# Mutating a nanobody against a Lacticaseibacillus ABM domain protein

The target was an ABM domain-containing protein from Lacticaseibacillus.

Target sequence: MTNRIQTVFGTQAVLRTLLHNQDQQFLLAPSNHGADYALLDLSGTGKYAMPVSYRPIILTGQVALNEYIHFMHFGLTSDDVAVFEANMAKLIDQRDQYPGVGMMCLMREEGPEVNYMLMTSWLRGSNYFALKTTPAFKPLQAFTNRAASANGYFETGYKVVDPATLN

Starting nanobody, numbered sequentially along the chain: QVQLVESGGGLVQAGGSLRLSCAASGFSNFVWRMEWYRQAPGKEREGVAAIYGNGHGTRYADSVKGRFTISRDNAKNTVYLQMNSLKPEDTAVYYCNVFLRRSGRVMERYWGQGTQVTVSA

Every structure and effect described here was predicted by computer rather than measured.

1. When R105P was modeled in the binder's CDR3 loop, the complex was destabilized. R105 had rested against target Y153 and E155 and shared a backbone hydrogen bond with E155. Proline lacks a backbone NH and restricts a loop's shape, either of which could have mattered, but the candidate could not be placed reliably on the target. The starting design remained the running best.

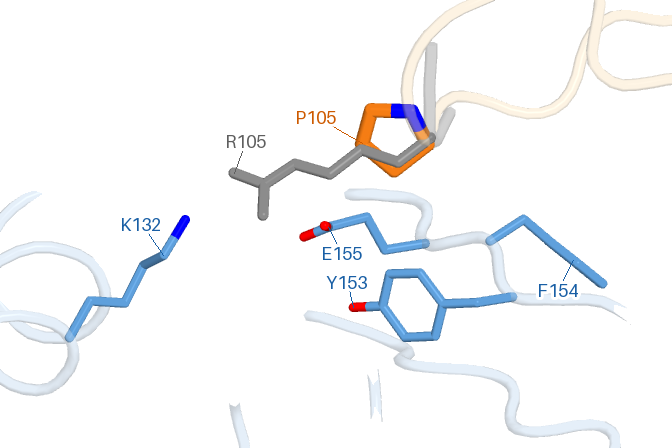
R105P beside target K132, Y153, F154 and E155, with the old side chain gray, the new one orange and target residues blue. These views use one predicted model apiece and draw its polar contacts as dashes; a bond that most other predictions lack is treated as absent in the text.

2. The candidate combining A50S, V106G and M107L was predicted to associate more readily than the running best, and replaced it. M107 had lain against target F154, while L107 also reached F9 and T156, suggesting that branched leucine suited this largely aromatic patch. Binder positions 50 and 106 only grazed the target before and after. The binder also shifted, losing its F30 contacts and gaining a hydrogen bond from Y52 to target E109, so no single mutation could be credited.

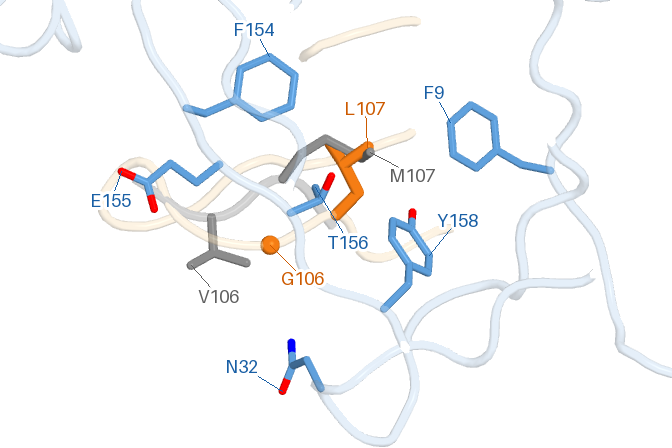
M107L and V106G with target F9, N32, F154, E155 and T156.

3. The binder bearing E108K was predicted to engage the target more tightly, and the mutation was kept. E108 had only brushed target N32, whereas K108 lay against A35 and formed a salt bridge with D36, which binder R109 gave up. Replacing a negative charge with a positive one near that aspartate probably helped. Binder G57 also gained a backbone hydrogen bond to target E113, and binder R105 reached target H70 and F129.

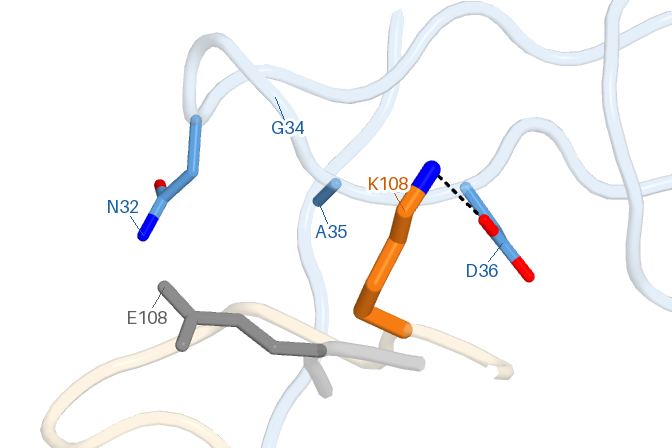
E108K with target N32, G34, A35 and D36.

4. The S50K variant lost a great deal of predicted affinity and was dropped. The small CDR2 serine had hardly met target M50, while lysine pressed against it and hydrogen-bonded to the backbone of target P51. These added contacts did not explain the loss, though confining a long, charged side chain beside methionine may have been costly.

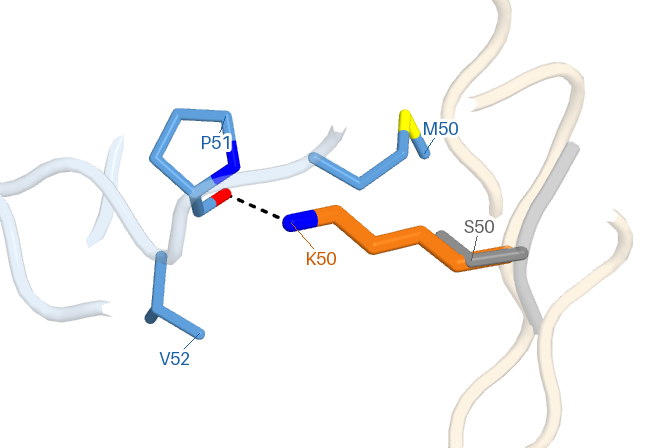
S50K with target M50, P51 and V52.

5. Assessed for binding, the R105G variant was computed to hold the target more strongly, and became the running best. Arginine's contacts with target H70, F129, E155 and T156 gave way to a hydrogen bond from the glycine backbone to target N32. Binder R102 also settled against target G34 and A35. Glycine's flexibility may have let CDR3 lean toward this target loop.

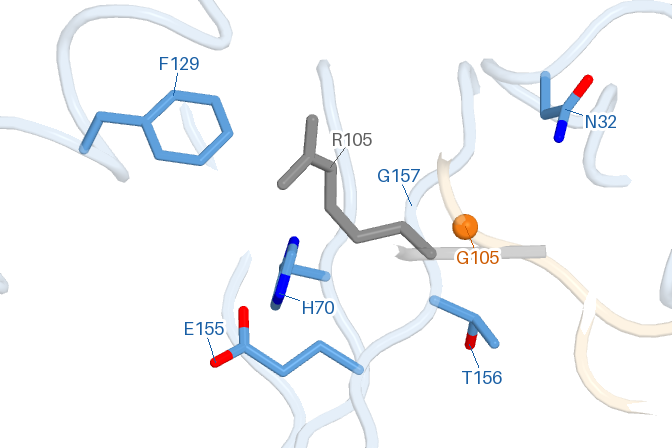
R105G with target N32, H70, F129, E155 and T156.

6. With R101K in the binder, predicted affinity held, and the running best stayed in place. Both side chains lay against target F154, but lysine lacked arginine's hydrogen bond to the backbone of target Y153. That bond appeared dispensable when a long, positively charged side chain remained.

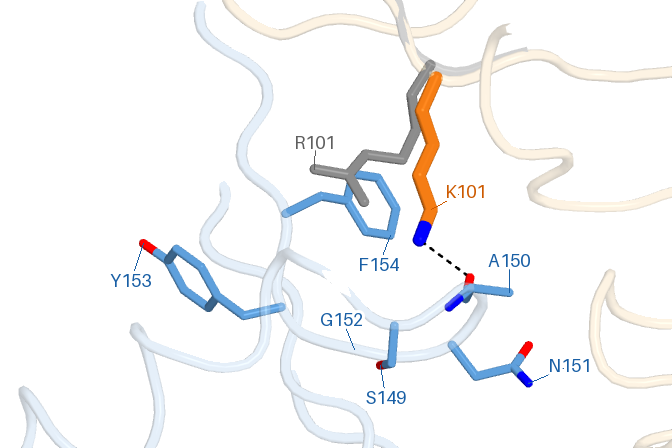
R101K with target N151, G152, Y153 and F154.

7. Modeling R109H gave a less stable complex, so arginine stayed. Histidine preserved the backbone hydrogen bond to target D36, added a side-chain bond to it and met target F9. Elsewhere, binder F30, W32 and R33 gained contacts, while binder Y37 left target A49. The contacts offered no clear reason for the decline.

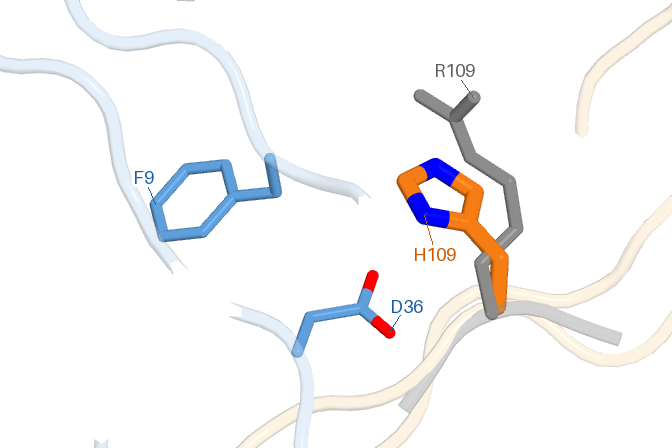
R109H with target F9 and D36.

8. The candidate carrying N54R, G105A and R109Y was predicted to associate far less readily than the running best and was discarded. Previously, N54 had skimmed target A150, and the backbones of G105 and R109 had bonded to target N32 and D36, respectively. No dependable arrangement emerged for the new complex, leaving the responsible mutation unknown.

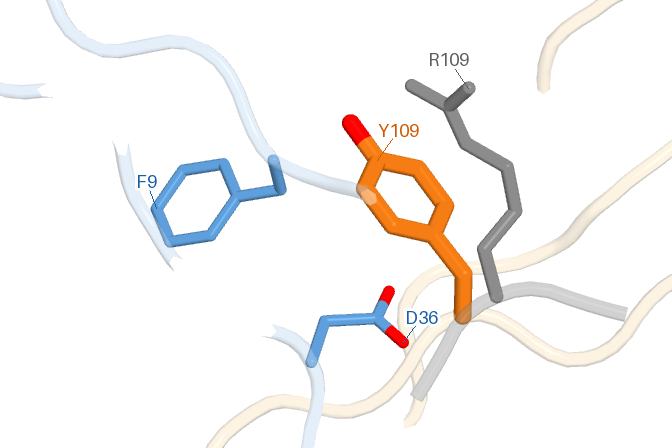
R109Y with target F9 and D36.

9. The binder bearing F30P, N54M and L107A was expected to grip the target much less tightly, and was set aside. F30 and N54 had made little contact, but L107 had covered target F9 and F154 and paired its backbone with that of target D36. Shrinking it to alanine plausibly removed important hydrophobic packing. However, the candidate's placement was uncertain, and the other mutations may have contributed.

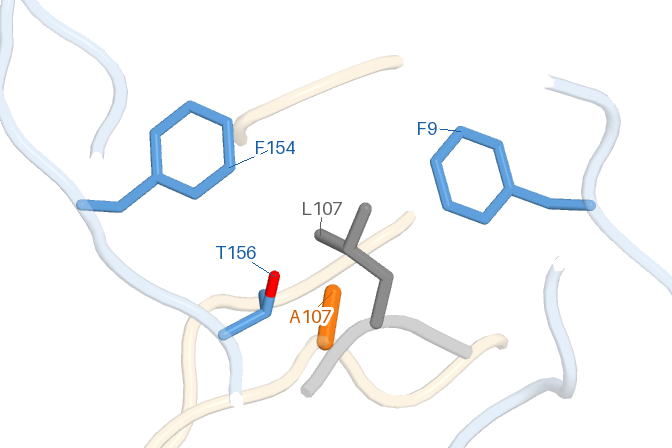
L107A with target F9, F154 and T156.

10. The Y52F variant kept its predicted affinity but was not adopted. Without its hydroxyl, this CDR2 ring lost its hydrogen bond to target E109 and rested on E113 instead. Among several other shifts, binder R33 gained a salt bridge with target E109, which may have compensated.

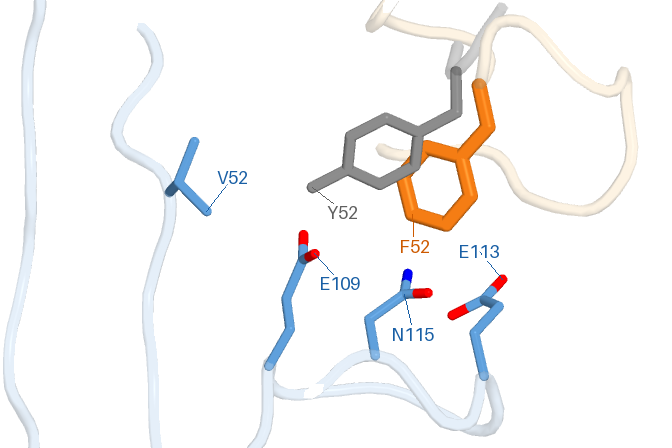
Y52F with target V52, E109, E113 and N115.

11. For G105F, computed binding was about as strong as for the running best, and glycine stayed. Phenylalanine traded the bond to target N32 for packing against H70, F129, E155 and T156, plus a backbone bond with G157. Binder S103 picked up target N32, while binder R102 left target G34 and A35. CDR3 seemed to have two comparably good ways to sit.

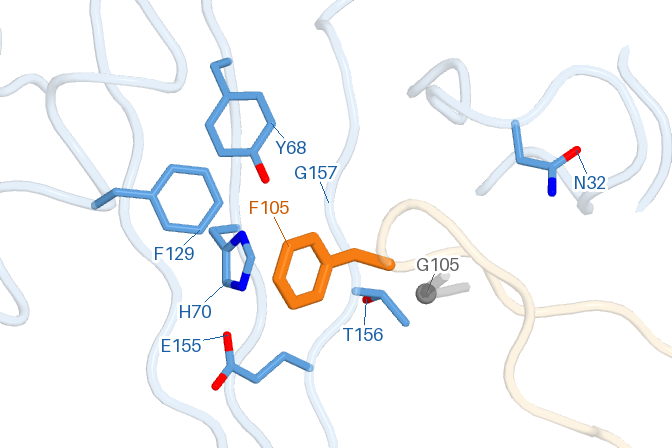
G105F with target N32, H70, F129, E155, T156 and G157.

12. When G47A, S50K and S103L went into the binder, predicted affinity fell steeply, and none was kept. Binder positions 47 and 103 lost their faint contacts, K50 again bonded to the backbone of target P51, and binder R59 lost its salt bridge with target E109. Since S50K alone had been very damaging, it was the likeliest cause.

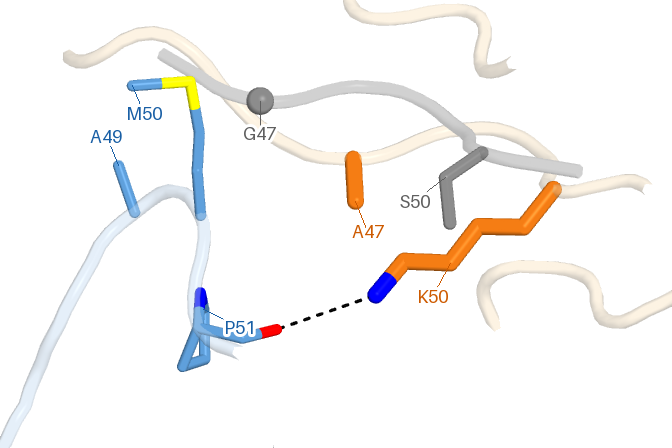
S50K and G47A with target A49, M50 and P51.

13. When R102L was modeled, the complex was stabilized, making this candidate the running best. Arginine had lain against target G34 and A35, while leucine contacted only A35. An uncharged, greasy side chain may have suited alanine's methyl group better, though the contacts alone did not explain the gain.

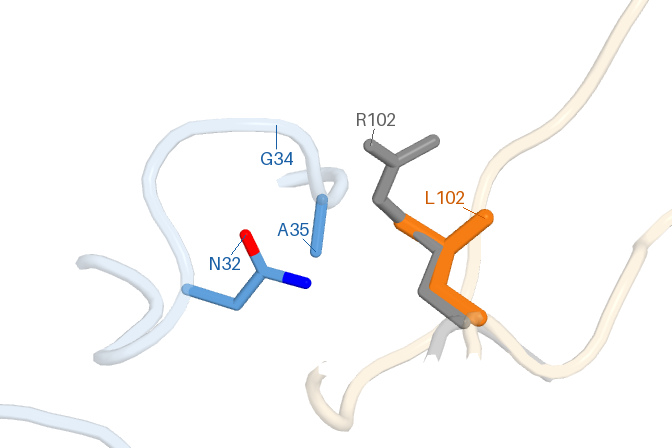
R102L with target N32, G34 and A35.

14. The variant with F99V, R101V and K108N was predicted to associate much less readily and went no further. V99 lost phenylalanine's contact with target F9. V101 still touched target F154 but could not supply arginine's bonds to the N151 and Y153 backbone. N108 exchanged the salt bridge with target D36 for a hydrogen bond to the G34 backbone. Aromatic packing, hydrogen bonding and charge pairing changed together, so their costs could not be separated.

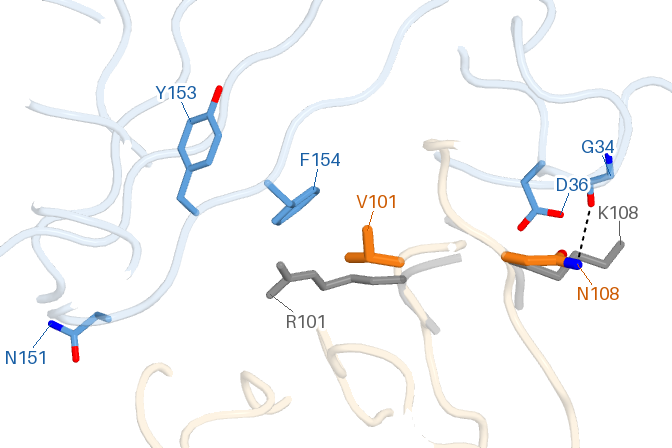
R101V and K108N with target G34, D36, N151, Y153 and F154.

15. The binder bearing V48L was computed to engage the target about as tightly as the running best, which was retained. Both valine and leucine at this framework position only grazed target M50, consistent with a conservative swap at the edge of the interface.

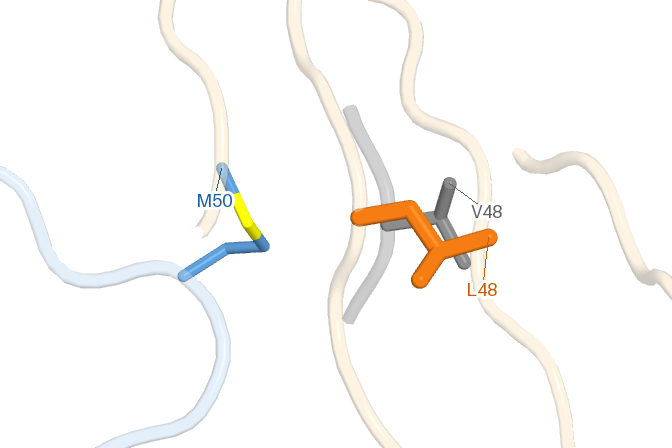
V48L with target M50.

16. The G106K variant suffered a large loss of predicted affinity and was rejected. Glycine had sat lightly near target A35, E155 and T156, whereas lysine pressed onto N32 and A35. Although its neighbors L107 and K108 gained packing, binder L102 left target A35, and binder G105 and R33 lost their hydrogen bonds to target N32 and M50, respectively. The long side chain probably disturbed how CDR3 was seated.

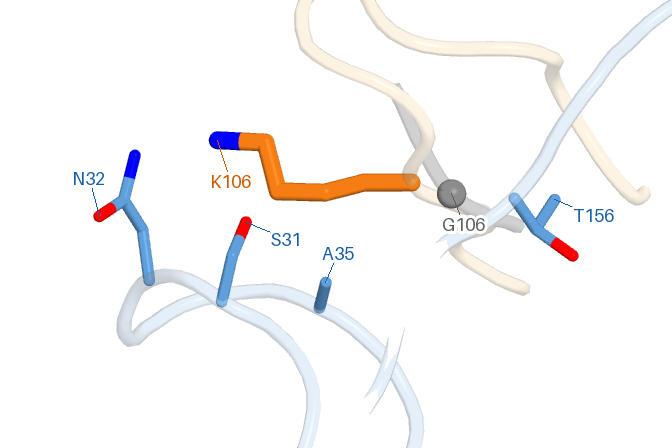
G106K with target S31, N32, A35 and T156.

The best design overall was candidate 13, carrying A50S, R102L, R105G, V106G, M107L and E108K. Its predicted binding was far better than that of the starting nanobody, and its interface was modeled with confidence.

Final sequence: QVQLVESGGGLVQAGGSLRLSCAASGFSNFVWRMEWYRQAPGKEREGVASIYGNGHGTRYADSVKGRFTISRDNAKNTVYLQMNSLKPEDTAVYYCNVFLRLSGGGLKRYWGQGTQVTVSA

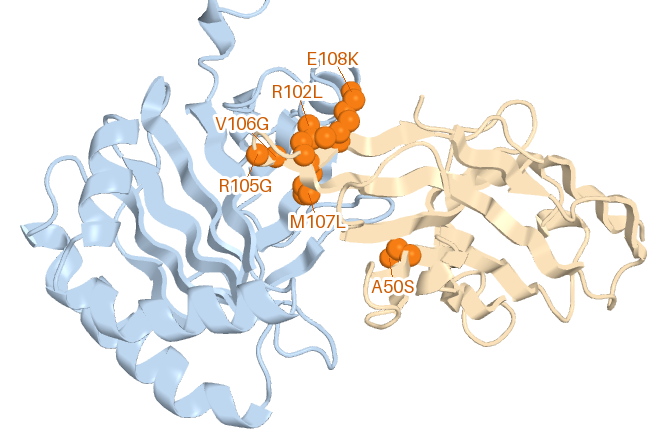
The whole final complex, with the target pale blue, the binder pale orange and side chains that differ from the start as orange spheres.

For this target, the predictions favored hydrophobic cover over its F9 and F154, supplied by binder W32, F99 and L107. They also favored a positive charge at binder 108 to pair with target D36, and leucine at binder 102 against target A35. At binder 101, either arginine or lysine served beside target F154. Around this core, binder R33 and Y37 met the target loop at A49 and M50, while binder Y52 and R59 met target E109, although the Y52 hydroxyl was optional.

The predictions also favored small residues at binder 50 and 106, and accepted glycine or phenylalanine at 105. They argued against lysine at 50 or 106, proline at 105 and histidine at 109. Shrinking binder F99 or L107 looked risky too, though each was tried only alongside other mutations. Extra contacts alone were a poor guide, as several mutations added them while weakening predicted binding.